Nanobody variants against a dinitrogenase iron-molybdenum cofactor biosynthesis domain-containing protein

Target, from Desulfurobacteriaceae (possibly one domain of the protein): MRIAVPVNEDNGLDSTICEHFGHAPYFAIIDVEGESINLSIFPNPAVEHAAGQIPRMLAEKGVNMIIASRMGEKAKLFFKQFGIEAVTGASGTLKDIISRITA

Starting nanobody, numbered sequentially along the chain: QVQLQESGGGLVQAGGSLRLSCAVSGILVSIADVYWYRQAPGKQRELVAIILSSGRRLYADSAKGRFTISRDNTKNTVYLQMDNLKPEDTAVYYCNAYYRGDDYWGQGTQVTVSS

Predicted structure:
């Protein structure tokens, strides 16, 4: 499973979840399969005025899910069109995400 | 107060084994997510293994197949069993407990693997 999380900084697992995914300076990619975990963080390449750019970019990276704080219904539909499940209501750091996805 | 203390580091020949301990006081290890990290000279600190409060274990690629994380709730201690050690495993190993948004760190224990 490949999960994207919008984050405010590139600080490993201590990176904080960005409240607005479209303005996030970075995205974290968390890969979890069996007992394996991998984390990578990269700067958000998207230009804000291009609708659908973020869902497309994440889909091209093979992302299955985005976990975010807030997301509008229109954005959720864009993610769904690209085969990405959108989960909202997350807060804290990437450590909180890891606890959530393995619950 | 919450305190973590690592032990079990030392000098070992390549191919050898070590067991690191992370003794915890002030919280139960069963309710925290406990992480092992390592940091080699001139390198960034990297994740090695996690044991979640649920008991689920997760390993970074460098550790998978050679390292095993475990927990003893009666001793309030988390272990890292390291087998088939290589010179590239030489680092200071740190344990970290994460509970309700708070991080608690040990001081680290040195592991040195000679060729």
């Amino acid at each position: 499973m490949r999960i994207a999380v919008p984050v405010n900084e590139d600080n490993g697992l201590d990176s904080t979840i960005c409240e607005h995914f479209g303005h996030a300076p970075y995205f974290a990619i968390i890969d979890v399969e069996g007992e394996s975990i991998n984390l990578s963080i990269f700067p958000n390449p998207a230009v804000e005025h291009a609708a659908g750019q973020i869902p497309r970019m994440l889909a091209e990276k093979g992302v299955n899910m985005i976990i975010a704080s807030r997301m509008g219904e229109k954005a959720k539909l864009f993610f769904k069109q690209f085969g990405i499940e959108a989960v909202t209501g997350a807060s804290g750091t990437l450590k909180d995400i890891i606890s959530r996805i393995t619950a | 107060q919450v305190q973590l203390q690592e032990s079990g580091g030392g000098l070992v020949q390549a191919g050898g084994s070590l067991r690191l301990s992370c003794a915890v006081s002030g919280i139960l290890v069963s309710i925290a997510d406990v992480y092992w990290y390592r940091q080699a000279p001139g390198k960034q600190r990297e994740l090695v293994a996690i044991i979640l409060s649920s008991g689920r274990r997760l390993y970074a690629d460098s550790a998978k197949g050679r390292f095993t994380i475990s927990r003893d709730n009666t001793k309030n201690t988390v272990y890292l069993q390291m087998d088939n050690l290589k010179p590239e495993d030489t680092a200071v190993y740190y344990c970290n407990a994460y509970y309700r948004g708070d991080d608690y760190w040990g001081q680290g224990t040195q592991v040195t693997v000679s060729s």

All structures and binding effects here, however plausible, are computed predictions and not measurements.

The first variant swaps the binder's tyrosine 98 to glutamine, which makes it a much poorer predicted binder than the starting design, the initial reference. Tyr98, in CDR3, hydrogen bonds to the target's Thr93 and Asp96 and lies against Lys95 and Asp96. The variant has no reliable pose, so its contacts are unknown, but glutamine probably lacks the ring's reach and broad surface.

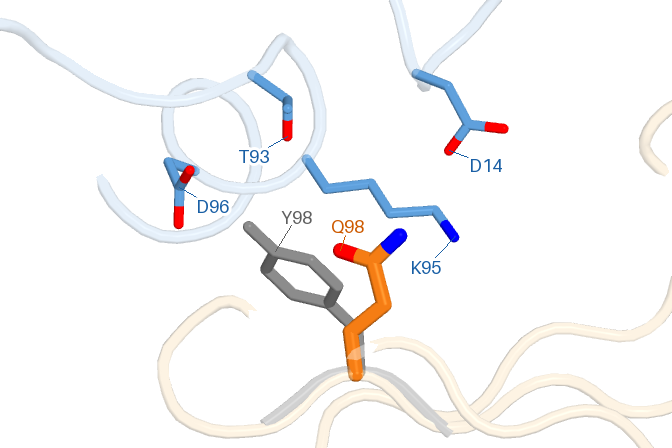
Tyrosine 98 (gray) to glutamine (orange), laid onto the reference pose, with target Thr93, Lys95 and Asp96 (blue). Dashes in these pictures mark polar contacts in a single prediction; the text follows the consensus of the predictions, so the two can differ.

Swapping tyrosine 35 to arginine, in CDR1, seems to hurt predicted binding badly. Tyr35 rests against the target's Leu13 and Lys95, while the arginine variant cannot be placed with confidence. A positive charge would plausibly suit neither a leucine nor a lysine neighbor.

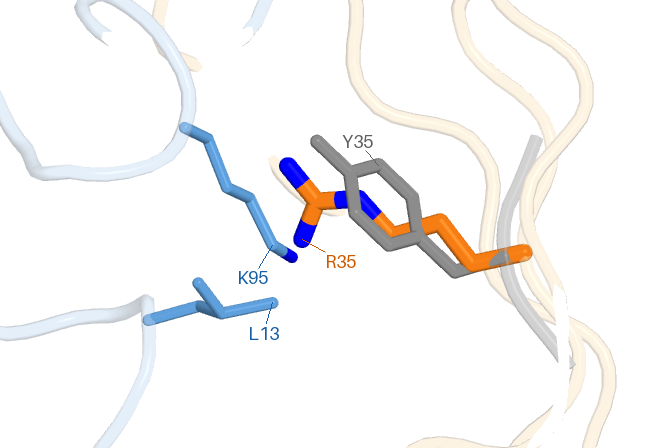
Tyrosine 35 to arginine, laid onto the reference pose, with target Leu13 and Lys95.

Changing leucine 58 to valine, in CDR2, greatly weakens the modelled association. Both side chains touch the target's Glu35 and Ile37. Elsewhere, binder Asp61 gains a hydrogen bond to target Asn38, but Leu52 leaves target Ile98 and Tyr98 loses its bond to target Thr93. The shorter side chain may shift how the whole binder sits.

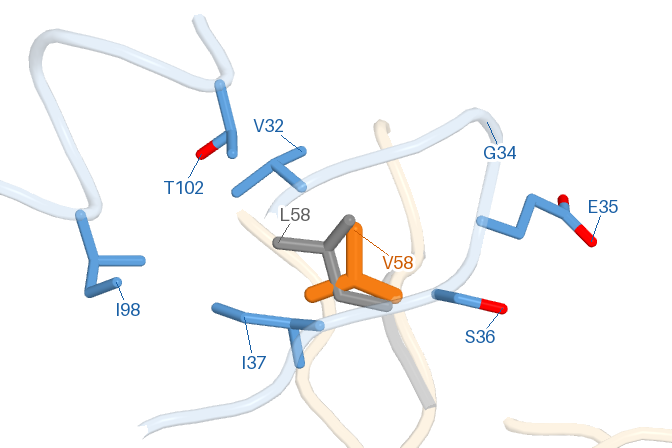
Leucine 58 to valine, with target Glu35, Ile37 and Ile98.

Relative to the reference, tyrosine 35 to glutamine gives a far poorer predicted binder. Glutamine only grazes the target's Leu13 and Lys95, and binder Leu52 loses contact with target Ile98. A slim polar side chain apparently cannot cover the surface that the ring does.

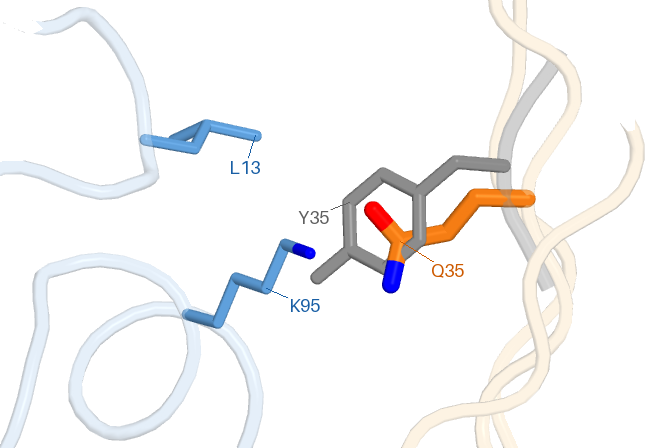
Tyrosine 35 to glutamine, with target Leu13 and Lys95.

Tyrosine 98 to lysine looks very damaging to computed binding. No dependable pose emerges to compare with the tyrosine's hold on target Thr93, Lys95 and Asp96. Lysine could in principle pair with Asp96, but like glutamine it has no ring, and it would bring its charge near Lys95.

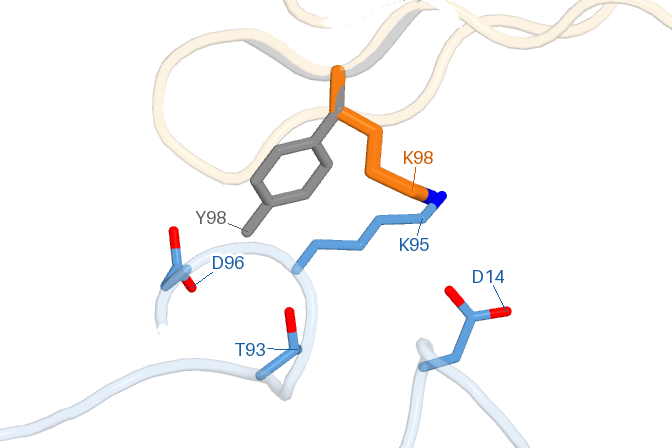
Tyrosine 98 to lysine, laid onto the reference pose, with target Thr93, Lys95 and Asp96.

Leucine 52 to tyrosine, in CDR2, sharply weakens the predicted association. Leu52 sits against Ile98 and Thr102 on a target helix. The variant's placement is uncertain, though a long ring with a polar tip may well be too much for this largely nonpolar spot.

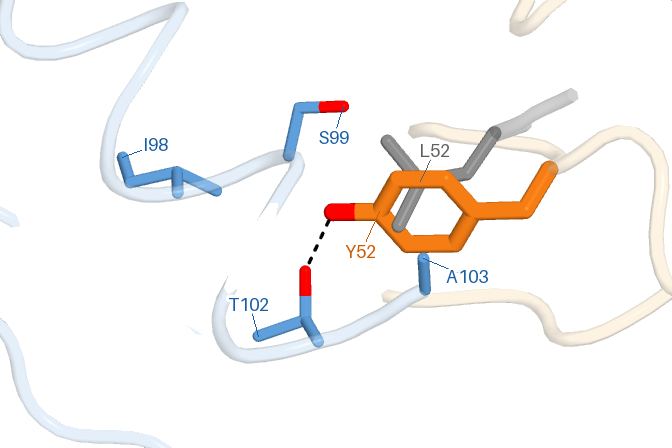
Leucine 52 to tyrosine, with target Ile98, Ser99 and Thr102.

Serine 54 to histidine, also in CDR2, makes the nanobody a better predicted binder. Serine has no lasting contact with the target, whereas histidine reaches Thr102, and binder Ile50 gains contact with target Ile37. The ring seems to add useful surface where the serine falls short. This variant becomes the reference.

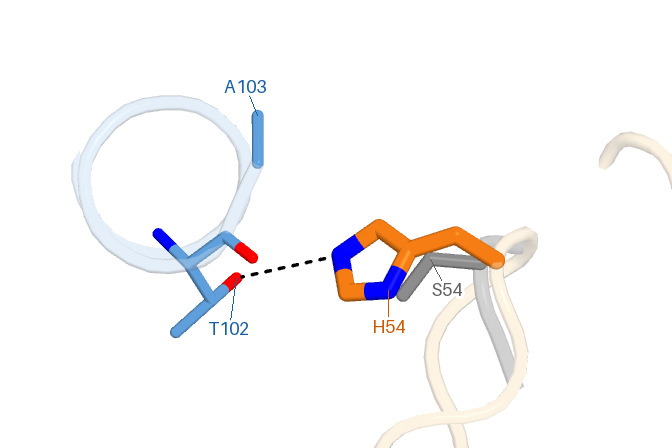
Serine 54 to histidine, with target Thr102 and Ala103.

Leucine 52 to phenylalanine appears to hurt modelled binding. The ring keeps the leucine's contacts with target Ile98 and Thr102 and adds Ser99. Binder Tyr35 now reaches target Ile98 and Leu58 reaches target Val32, but Ile50 loses target Ile37. Together with the tyrosine result, this suggests that a ring here disturbs the fit even as it touches more of the target.

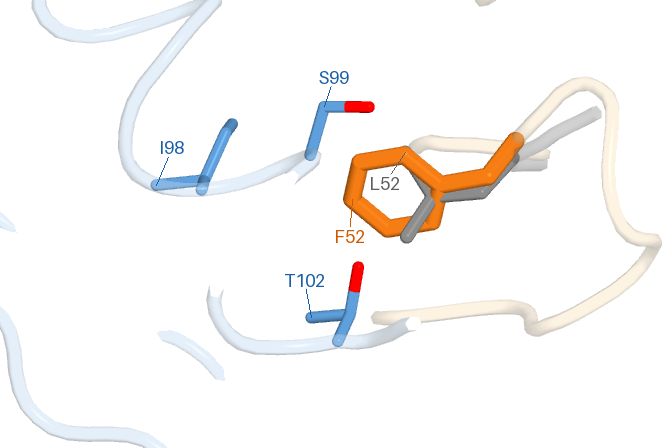
Leucine 52 to phenylalanine, with target Ile98, Ser99 and Thr102.

Histidine 54 to asparagine weakens the computed association. The ring's contact with target Thr102 gives way to a hydrogen bond with that residue's backbone. Covering the threonine seems to be worth more than this bond, perhaps because water competes for it.

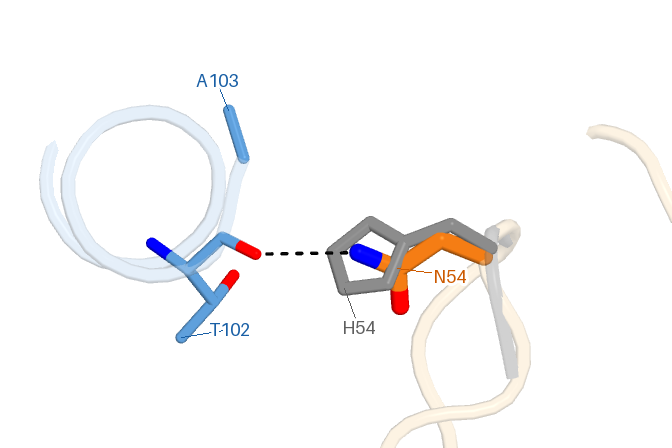
Histidine 54 to asparagine, with target Thr102 and Ala103.

Aspartate 33 to leucine, in CDR1, yields a much poorer predicted binder. Aspartate hydrogen bonds to the target's Ser99, while leucine simply presses against it, and binder Ile50 loses target Ile37. A bulky nonpolar group beside this small polar residue may push the surfaces out of register.

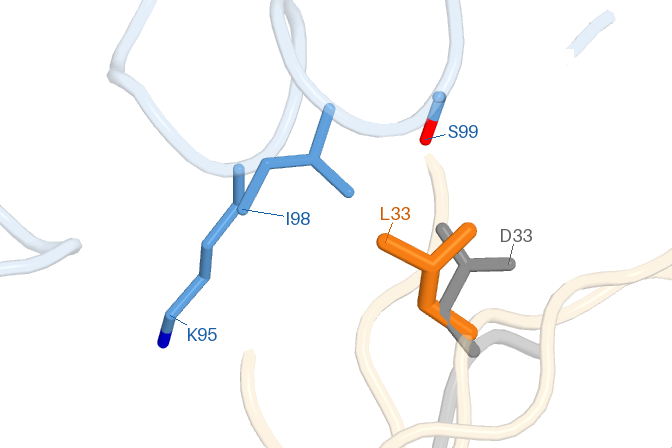
Aspartate 33 to leucine, with target Lys95, Ile98 and Ser99.

Aspartate 103 to asparagine, in CDR3, seems to help predicted binding. The aspartate forms a salt bridge with target Lys95 but also lies close to the negative charge of target Asp14. Neutral asparagine holds Lys95 through a hydrogen bond, so relief from repulsion likely outweighs the lost salt bridge. The swap joins His54 in the new reference.

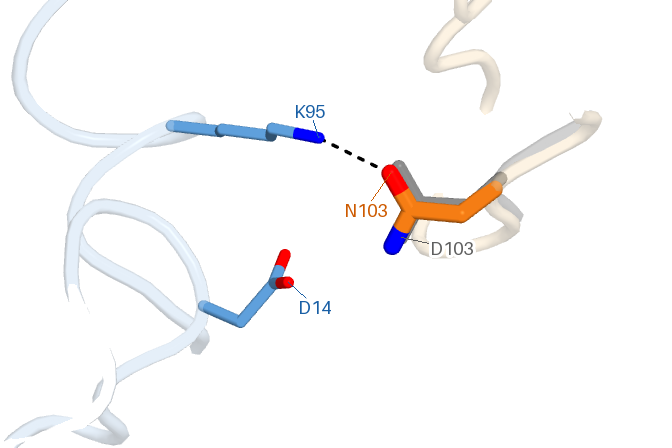
Aspartate 103 to asparagine, with target Asp14 and Lys95.

Aspartate 33 to serine leaves the modelled association essentially unaltered. In the current reference Asp33 only brushes target Ser99, and serine does the same, while binder Asn103 gains a hydrogen bond to target Asp14. The aspartate's charge seems dispensable, but with no clear gain the swap is not kept.

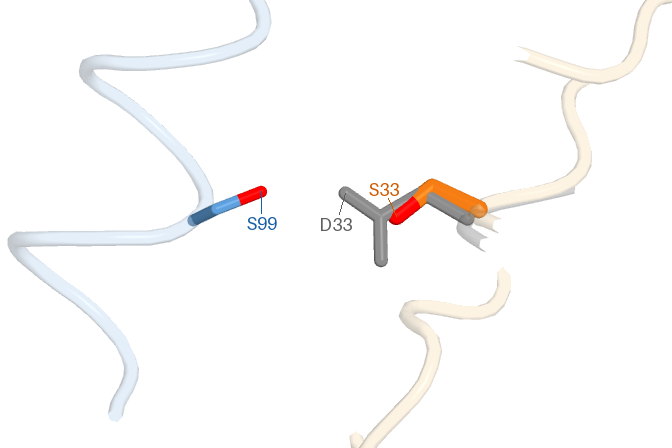
Aspartate 33 to serine, with target Ser99.

Relative to the reference, asparagine 96 to glutamate, in CDR3, makes a poorer predicted binder. A hydrogen bond to target Lys95 becomes a salt bridge, but the new charge sits near target Asp14, and binder Asn103 loses its own bond to Lys95. As at position 103, an acid seems to cost more beside Asp14 than it earns from the lysine.

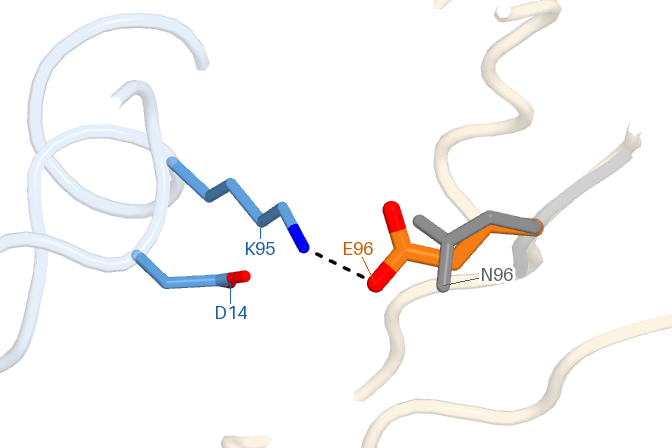
Asparagine 96 to glutamate, with target Asp14 and Lys95.

Tyrosine 35 to alanine looks very harmful to computed binding. Alanine keeps no stable hold on target Leu13 or Lys95, and binder Ile50 loses target Ile37. A new hydrogen bond from binder Asn103 to target Asp14 apparently cannot make up for the missing ring.

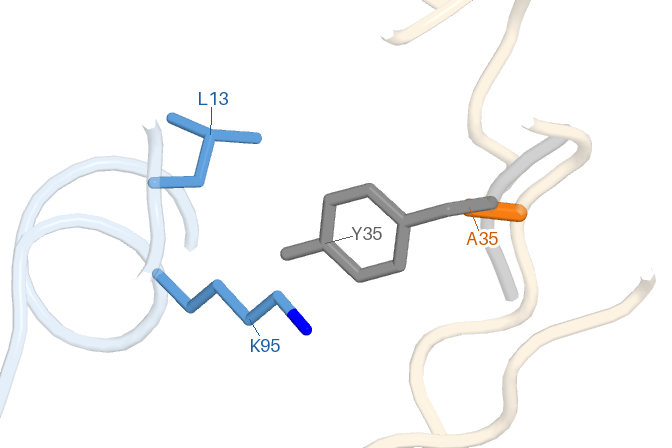
Tyrosine 35 to alanine, with target Leu13 and Lys95.

Aspartate 33 to alanine does not appreciably change the predicted association, and the reference stands. The faint contact with target Ser99 disappears at no evident cost. Since serine and alanine are both tolerated, the trouble with leucine was probably its nonpolar bulk more than the loss of a hydrogen bond.

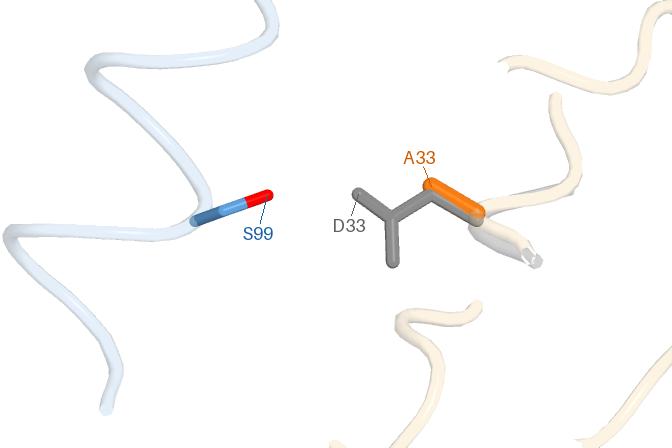
Aspartate 33 to alanine, with target Ser99.

Tyrosine 98 to glycine makes the nanobody a far poorer binder in the model. The position loses its hydrogen bonds and packing with target Thr93, Lys95 and Asp96, and binder Ile50 parts from target Ile37. Tyr98 looks like an anchor, although none of its replacements separates the role of the ring from that of the hydroxyl.

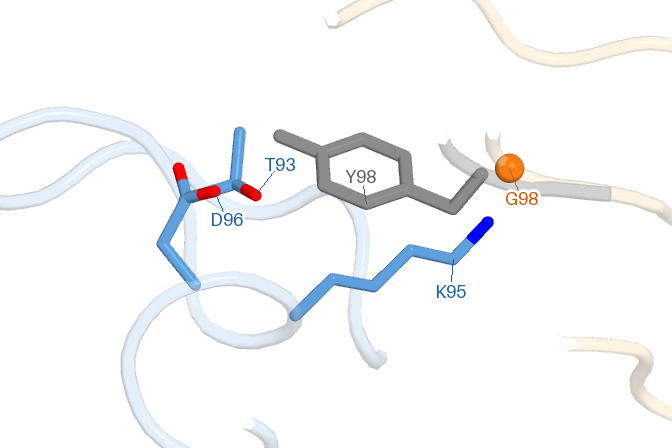
Tyrosine 98 to glycine, with target Thr93, Lys95 and Asp96.

Tyrosine 35 to phenylalanine seems not to matter for predicted binding, and is not carried forward. Phenylalanine lies against target Leu13 and Lys95 as tyrosine does, while binder His54 and Asn103 gain hydrogen bonds to target Thr102 and Asp14, respectively. Set against arginine, glutamine and alanine, this points to the ring as the useful part and the hydroxyl as optional.

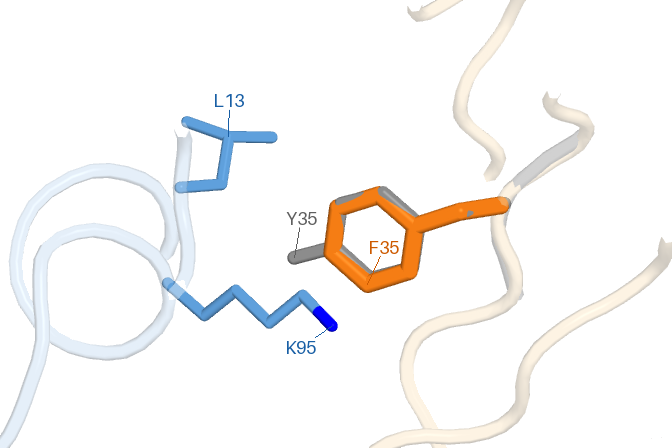
Tyrosine 35 to phenylalanine, with target Leu13 and Lys95.

Leucine 58 to glutamine greatly weakens the computed association. Glutamine still touches target Glu35 and Ile37, and adds contact with Thr102 and a hydrogen bond to the Gly34 backbone. However, binder Leu52 loses target Ile98, just as it does with valine at 58. The local contacts do not explain so large a drop, but leucine's shape and nonpolar character may help seat the rest of CDR2.

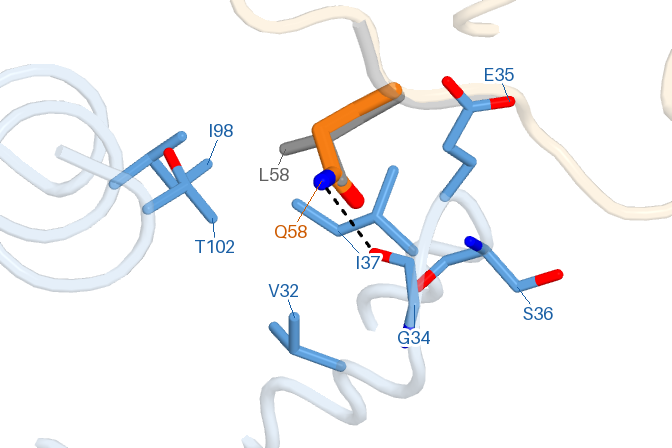
Leucine 58 to glutamine, with target Gly34, Glu35, Ile37 and Thr102.

The best design overall carries serine 54 to histidine and aspartate 103 to asparagine. It is predicted to bind far better than the starting nanobody, with a confidently modelled interface.

Final sequence: QVQLQESGGGLVQAGGSLRLSCAVSGILVSIADVYWYRQAPGKQRELVAIILSHGRRLYADSAKGRFTISRDNTKNTVYLQMDNLKPEDTAVYYCNAYYRGDNYWGQGTQVTVSS

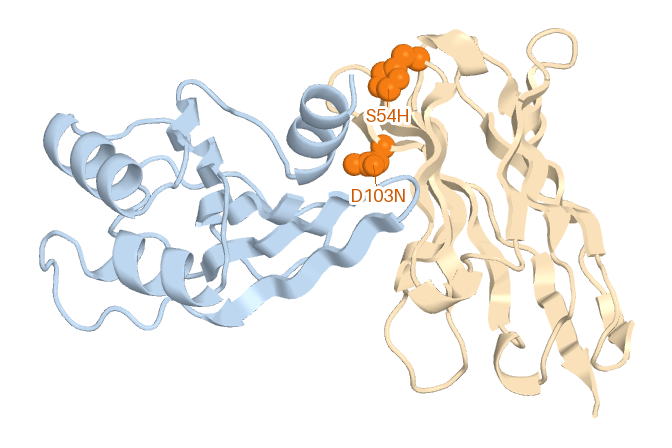
The final complex, with the target in pale blue, the binder in pale orange, and the changed side chains His54 and Asn103 as orange spheres.

Around the target's Lys95, the predictions favor aromatic rings and neutral hydrogen bonding partners. Binder position 35 needs a ring, tyrosine or phenylalanine, against target Leu13 and Lys95, and position 98 does best with tyrosine, which also bonds to target Thr93 and Asp96. Asparagine is preferred at binder positions 96 and 103, where it can engage Lys95 without bringing a negative charge near target Asp14.

Along the target's Ile37, Ile98 and Thr102, the predictions favor leucine at binder positions 52 and 58 and histidine at 54. Binder position 33 accepts aspartate, serine or alanine. The modelled interface also draws on binder residues that were never varied: Leu47 against target Leu13, Ile50 against Ile37, Arg56 bonding to the Gly34 backbone, Arg57 in a salt bridge with Glu35, Tyr59 pairing backbone to backbone with Glu35 and Ile37, and Lys64 bonding to Ser36.

The changes to avoid, on these predictions, are removing the ring at binder position 35 or 98, adding one at 52, putting a shorter or polar side chain at 58, placing nonpolar bulk at 33, and setting an acid beside the target's Asp14.